User: The target is a cytochrome c-552/4 domain-containing protein from Spirochaetota.

Target sequence: MRIYIVWLLLLFAFLAARKNASFVGVAVCKKCHESEAIGNQYKSWQQSPHAKAYLLLKQEKALSLAKELSIENPSDNEKCLACHTTGLGKNPALWEDGVGCESCHGPGNMYNSYENHVALGNREVAYKKALSFGMYPILGTDGIKAREKVCRSCHNEKRPCYPKDPAEQQHQYLPLQLIADFAFPHRLRR

Starting minibinder: SMIERILRRAIRILQAELYRTIVKISKVRDRMQELDDAGDEGPEARAKAAELARLKAELADLQQRILPLRKALWEEEKRMARLRAQ

Computed backbone of the complex, before any changes:
């Protein structure tokens, strides 16, 4: 009787943790990931188009496309925010992050802490910890399918800004190139 | 149509080759990460550095193959789109 009560409590805690996953924003990740000691992934991301994704919605090209789509303001429209922000635009405080770290790695409120995704000298243990706290399983060769799924959630023909010209369609939907462009090395913490 | 069937087969072949190239890139990166994680103070540090240099060259070669495969796939998909618009 006591032992299955403990198992029930562990199951409820695990399920509650899953339900409480939320996005924390690039500023939280930056505190550690701007360090050269672990590879400065913040700098690589900041220089990428994903960091500018929300600001693009305020530019003339986006305003013109929005008029063609009968969208009055793309910078607060759910269809635009779904791909130009992190977490589907649900948190306006994070909109200016654009497509941040958590868009690829998953909502980080639980795994962002040192204790929940660091295991000094042991990359595999660190990764398994992070996965149990909501990180998406996109790393390494085993993660190729999950990573492609994350990329294609926005890089697909259903997005509002999908080009009408067939000559442009393949250039914008090359998620396989993204494996090369957004493979930011992470040094093992020892 | 026969033309559509020929184009569809060419597209599938190119997609498969592109995917295999991406898997090779990922395997090379996994191996490079393993070597980097082992550190430089191990008993075969010079051999590790040499293999890491070879893997960096292999990675660069594989990455150079991506662009021609993308272009070839894009040309066949353009042909398919024109065919379907007729």
């Amino acid at each position: 009787m006591r032992i299955y009560i403990v198992w029930l409590l562990l199951l409820f805690a695990f399920l509650a943790a899953r339900k409480n996953a939320s996005f924390v924003g690039v500023a939280v990740c930056k505190k550690c990931h701007e360090s050269e000691a672990i590879g400065n992934q913040y700098k690589s991301w900041q220089q990428s188009p994903h960091a500018k994704a929300y600001l693009l919605l305020k530019q003339e090209k986006a305003l013109s496309l929005a008029k063609e789509l009968s969208i009055e303001n793309p910078s607060d429209n759910e269809k635009c925010l779904a791909c130009h922000t992190t977490g589907l635009g649900k948190n306006p405080a994070l909109w200016e992050d654009g497509v941040g770290c958590e868009s690829c790695h998953g909502p980080g409120n639980m795994y962002n802490s040192y204790e929940n995704h660091v295991a000094l000298g042991n990359r595999e243990v660190a990764y398994k910890k992070a996965l149990s706290f909501g990180m998406y399983p996109i790393l390494g060769t085993d993660g190729i399918k999950a990573r492609e799924k994350v990329c294609r959630s926005c890089h697909n023909e259903k997005r509002p800004c999908y080009p009408k010209d067939p000559a442009e369609q393949q250039h914008q939907y090359l998620p396989l190139q993204l494996i090369a462009d957004f493979a930011f090395p992470h040094r093992l913490r020892r | 149509s026969m033309i559509e069937r020929i184009l569809r087969r060419a597209i599938r072949i190119l997609q498969a080759e592109l995917y295999r190239t991406i898997v090779k890139i990922s395997k090379v990166r996994d191996r490079m990460q393993e070597l980097d994680d082992a550190g430089d103070e191990g008993p075969e540090a010079r051999a590790k550095a040499a293999e890491l240099a070879r893997l960096k060259a292999e990675l660069a070669d594989l990455q150079q193959r991506i662009l021609p495969l993308r272009k070839a796939l894009w040309e066949e998909e353009k042909r398919m789109a024109r065919l379907r618009a007729q």

All structures and binding outcomes here are computed estimates, and none has been measured.

The first candidate changes the binder by Ile22→Phe/Asp30→Ser. Ile22 rests against the target's Leu176 and Ile179, and Asp30 hydrogen-bonds to its Thr141. Does the modelled complex tighten or loosen?

Expert: It loosens greatly in the model, with no reliable placement of the binder. The ring may crowd its site, or serine may be too short for Thr141, but the effects cannot be separated.

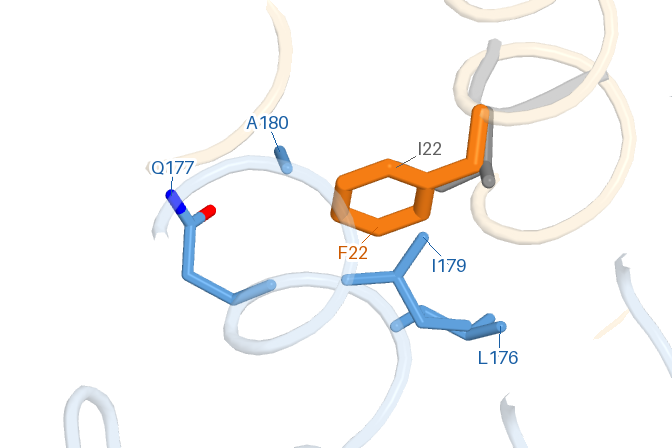
Ile22→Phe beside target Leu176, Gln177, Ile179 and Ala180, with the old side chain gray, the new one orange and target residues blue. These views use one predicted model apiece and draw its polar contacts as dashes; the text follows the consensus of the predictions, so the two can differ.

User: With the starting design as the template, take Asp30→Tyr/Arg70→Val. Arg70, on the binder's second helix, lies against target Gln177. How does this compare?

Expert: It is predicted to bind worse. The binder shifts, Val70 meets target Tyr173, and Tyr30 finds no lasting partner. Losing the Thr141 bonds plausibly hurts, though either change could be responsible.

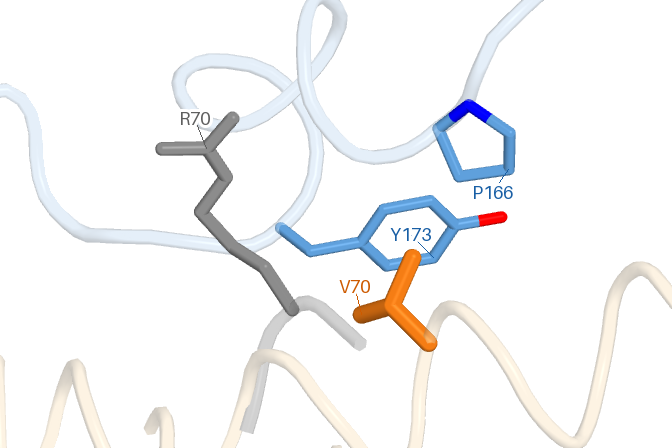
Arg70→Val near target Pro166 and Tyr173, with the template laid onto the new pose.

User: Next is Arg29→Lys/Asp37→Asn. Arg29 touches target Ala183, while Asp37 forms a salt bridge with target Arg123 and contacts Leu188 and Arg190. Is this affinity-enhancing, affinity-reducing or neutral?

Expert: Strongly affinity-reducing, by prediction, leaving the docking uncertain. Neutral asparagine cannot keep the salt bridge in this arginine-rich patch, a likely cost, although Lys29 may contribute.

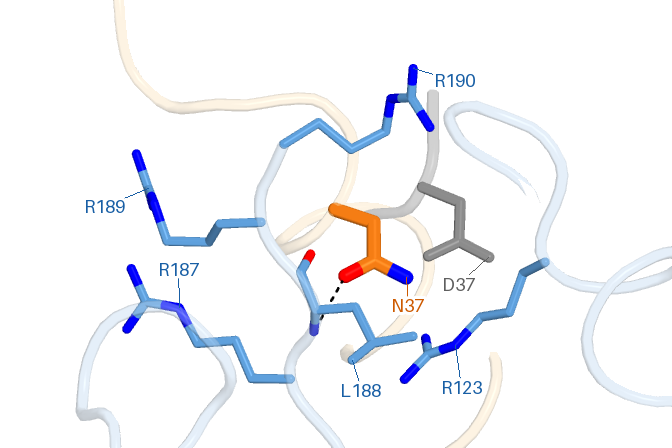
Asp37→Asn near target Arg123, Arg187, Leu188, Arg189 and Arg190.

User: Is Ile22→Tyr, at the contact with target Leu176 and Ile179, worse than the template?

Expert: No, predicted binding is about equivalent. Tyr22 keeps Leu176 and trades Ile179 for Gln177 and Ala180, while binder Arg29 leaves target Ala183. A ring evidently fits here, with gains and losses perhaps cancelling.

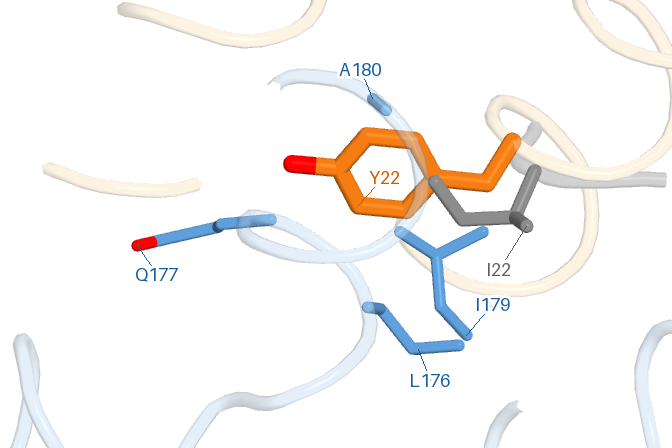
Ile22→Tyr beside target Leu176, Gln177, Ile179 and Ala180.

User: Binder Ala81 has no persistent contact with the target. What would you expect from Ala81→Leu?

Expert: Probably much weaker binding, as the model no longer settles on a bound arrangement. The contacts do not explain why.

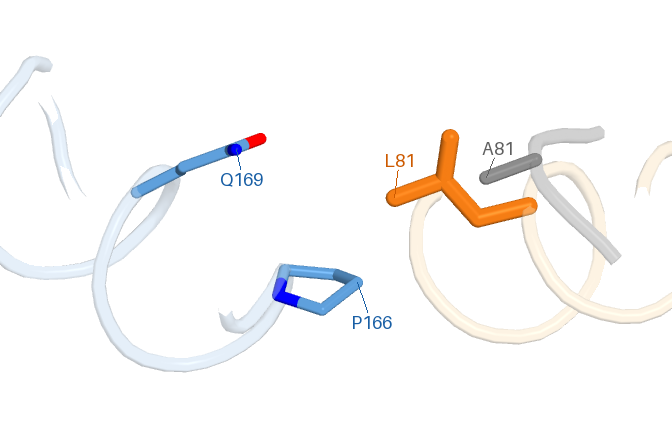
Ala81→Leu with target Pro166 and Gln169.

User: Asp30→Asn alters the binder residue that hydrogen-bonds to target Thr141, including its backbone. Does the computed complex tighten or loosen?

Expert: It loosens sharply, and no dependable pose emerges. Asparagine is similar in size but uncharged, with a donor replacing an acceptor oxygen. Thr141 therefore seems to need the carboxylate, consistent with the serine and tyrosine candidates.

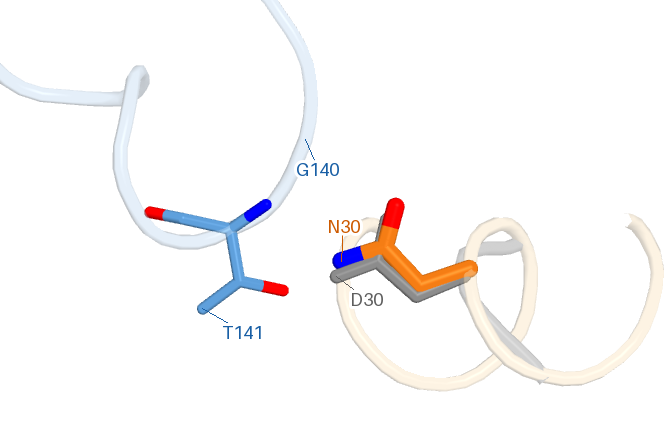
Asp30→Asn near target Gly140 and Thr141, with the variant laid onto the template's pose.

User: Leu18, on the binder's first helix, sits against target Leu176. How does Leu18→Tyr compare with the template?

Expert: It is predicted to bind better and becomes the template. Tyr18 retains Leu176 and hydrogen-bonds to target Gln177. The binder shifts, bringing its Leu67 and Arg70 onto target Pro166 and letting Arg70 bond to Gln169, though some other contacts lapse. Tyrosine likely suits a site where a nonpolar surface adjoins a polar partner.

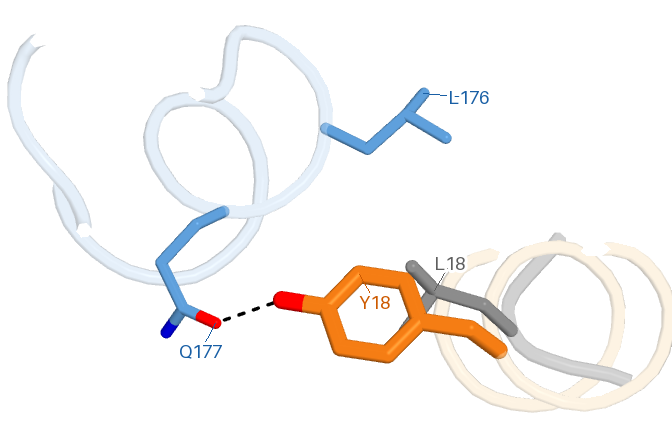
Leu18→Tyr beside target Leu176 and Gln177.

User: Now consider Tyr18→Leu/Lys71→Glu. Tyr18 contacts target Leu176 and Gln177, and Lys71 forms a salt bridge with target Asp165. How would you classify it?

Expert: Affinity-reducing in the prediction. Leu18 keeps only Leu176, Glu71 has no stable partner, and the Pro166 contacts disappear. Undoing the tyrosine probably costs something, and placing an acid near Asp165 may add to that.

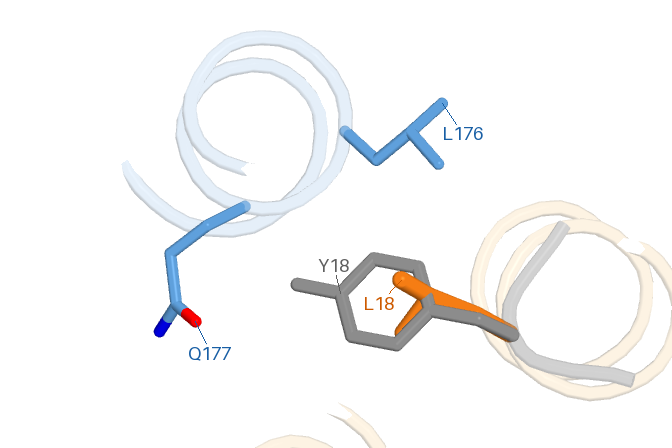
Tyr18→Leu beside target Leu176 and Gln177.

User: In Ala49→Pro/Gln63→Arg, Ala49 makes no regular target contact, and Gln63 only grazes target Gln170 and Leu174. Is this worse than the template?

Expert: No, it is predicted to be better, and both changes enter the template. Arg63 lies along target Gln177 and hydrogen-bonds to it. Binder Tyr18 moves from Leu176 to Leu174, and binder Ile25 meets Ala180. Arginine's reach is a plausible explanation, but Pro49, still without a target partner, could act through the binder's shape.

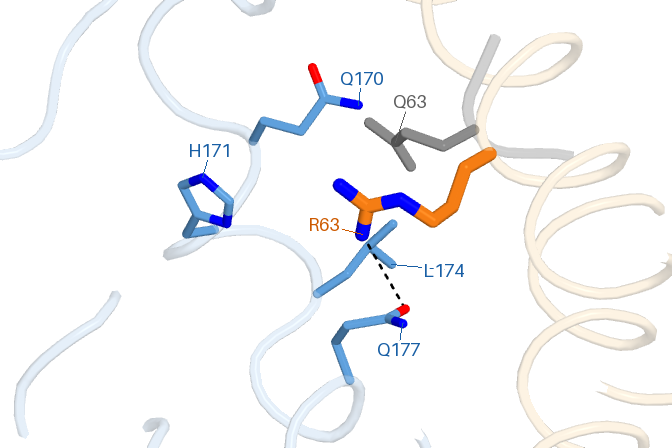
Gln63→Arg among target Gln170, His171, Leu174 and Gln177.

User: Binder Leu59 just brushes target Gln177 and Ala180. What should Leu59→Val do to binding?

Expert: Probably nothing, according to the model, so the template stays. Val59 still skims Gln177, and trimming such a marginal contact seems to cost little.

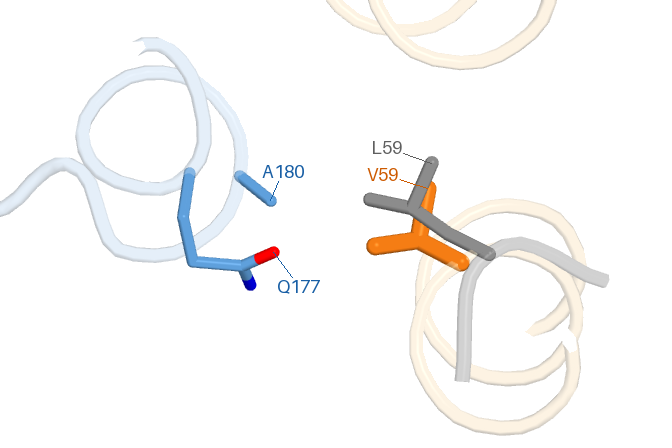
Leu59→Val near target Gln177 and Ala180.

User: Binder Arg70 now leans on target Pro166 and Tyr173 and hydrogen-bonds to Gln169 and Tyr173. Does Arg70→Gln tighten or loosen the complex?

Expert: The modelled complex loosens. Gln70 holds on to Pro166 but loses Tyr173 and the hydrogen bonds. Glutamine is probably too short to span these partners.

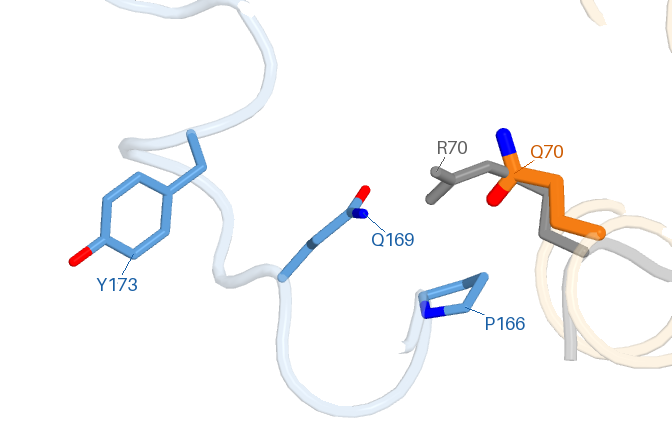
Arg70→Gln near target Pro166, Gln169 and Tyr173.

User: Ile11→Phe/Arg70→Val replaces that same arginine along with Ile11, which scarcely reaches target Tyr173. How does it compare?

Expert: Its predicted binding is far worse. Phe11 and Val70 both settle against Tyr173, but the arginine's hydrogen bonds vanish and binder Leu67 leaves Pro166. Nonpolar contact seems a poor substitute for those bonds, though Phe11's share is unknown.

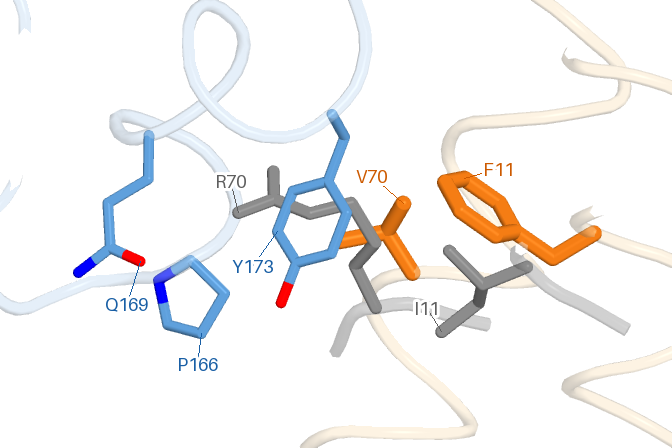
Ile11→Phe/Arg70→Val near target Pro166, Gln169 and Tyr173.

User: In the current template, binder Ile22 touches only target Leu176. How would you classify Ile22→Tyr here?

Expert: It is predicted to be affinity-reducing. Tyr22 adds target Ile144 and Ala180 and a hydrogen bond to Arg147, yet binder Ile25 loses Ala180 and binder Gln33 loses its bond to Arg123. The same change was neutral earlier, so the ring may disturb the fit that the revised template adopts.

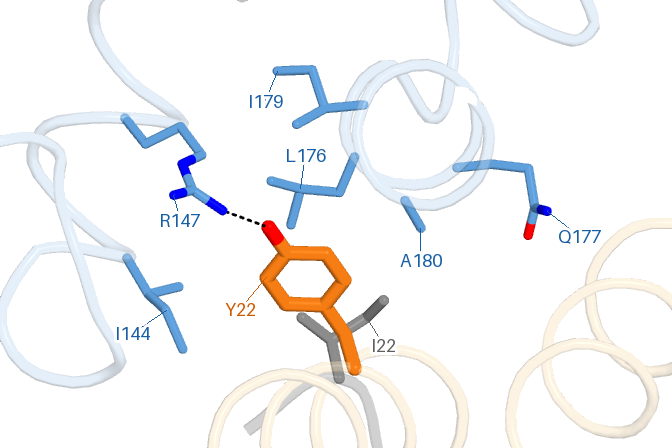
Ile22→Tyr among target Ile144, Arg147, Leu176, Gln177, Ile179 and Ala180.

User: Binder Gln15 rests on target Tyr173 and hydrogen-bonds to it. Is Gln15→Glu worse than the template?

Expert: No, it is computed to be about equivalent and is not carried forward. Glu15 keeps both interactions, suggesting that shape and a hydrogen-bond acceptor matter more here than charge.

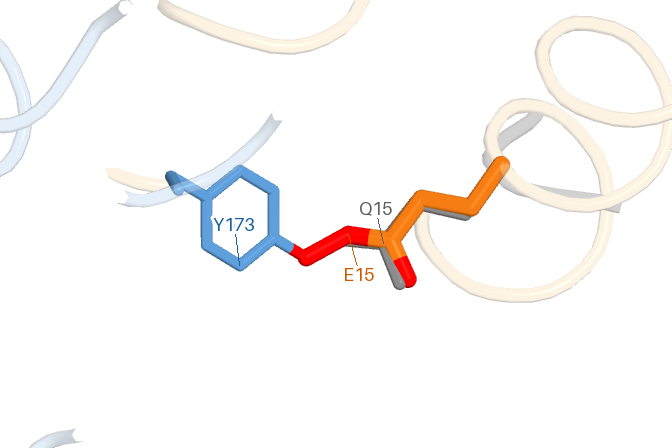
Gln15→Glu beside target Tyr173.

User: What would you expect from Leu59→Gln, at the binder's light contact with target Gln177 and Ala180?

Expert: Probably weaker binding. In the model Gln59 only skims Ala180, binder Tyr18 loses its bond to Gln177, and binder Ile25 leaves Ala180. Since valine was tolerated, nonpolar character here may help position those neighbors.

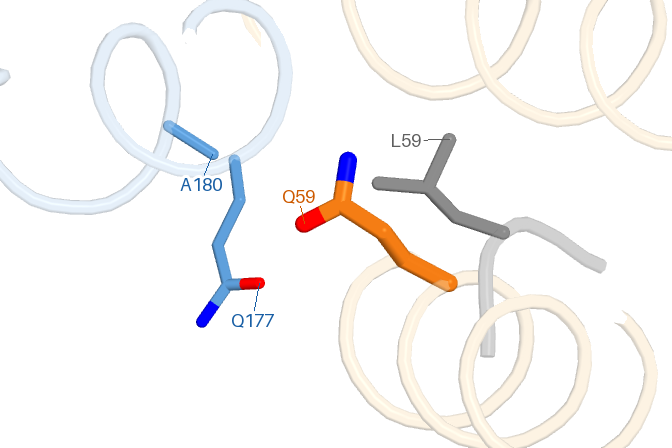
Leu59→Gln near target Gln177 and Ala180.

User: Which design is best overall, and what does this target want?

Expert: The best carries Leu18→Tyr/Ala49→Pro/Gln63→Arg. It is predicted to bind far better than the starting design, with a confidently modelled interface.

Final sequence: SMIERILRRAIRILQAEYYRTIVKISKVRDRMQELDDAGDEGPEARAKPAELARLKAELADLRQRILPLRKALWEEEKRMARLRAQ

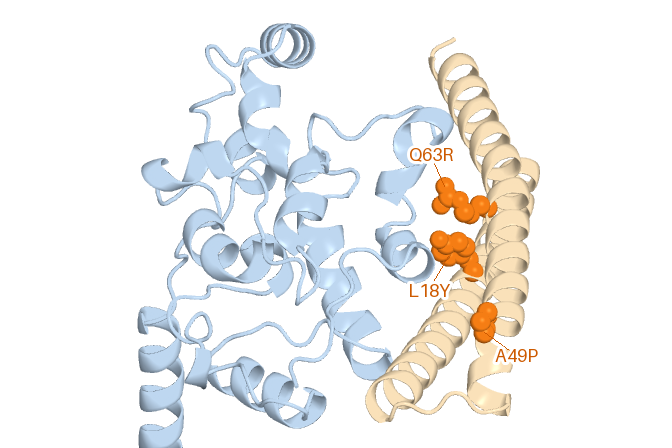
The final complex, with the target pale blue, the binder pale orange and side chains differing from the start as orange spheres.

Expert: On the binder's first helix, the predictions favor aspartate at 30, joining Ser26 at target Thr141, and probably aspartate at 37 facing target Arg123. Binder Tyr19, Ile22 and Val23 cover the nonpolar patch of target Ile144 and Leu176. Tyrosine at 18 supplies a ring for target Leu174 and a hydroxyl for Gln177, while position 15 accepts glutamine or glutamate against Tyr173.

On the second helix, they favor long, basic side chains: arginine at 70 for target Gln169 and Tyr173, and, less certainly, arginine at 63 for Gln177 and lysine at 71 for Asp165. Binder Leu67 and Trp74 lie against target Pro166, and position 59 prefers a nonpolar residue.

The predictions argue against neutralizing Asp30, shortening Arg70, making position 59 polar, placing leucine at 81, or putting tyrosine at 22 in the final design.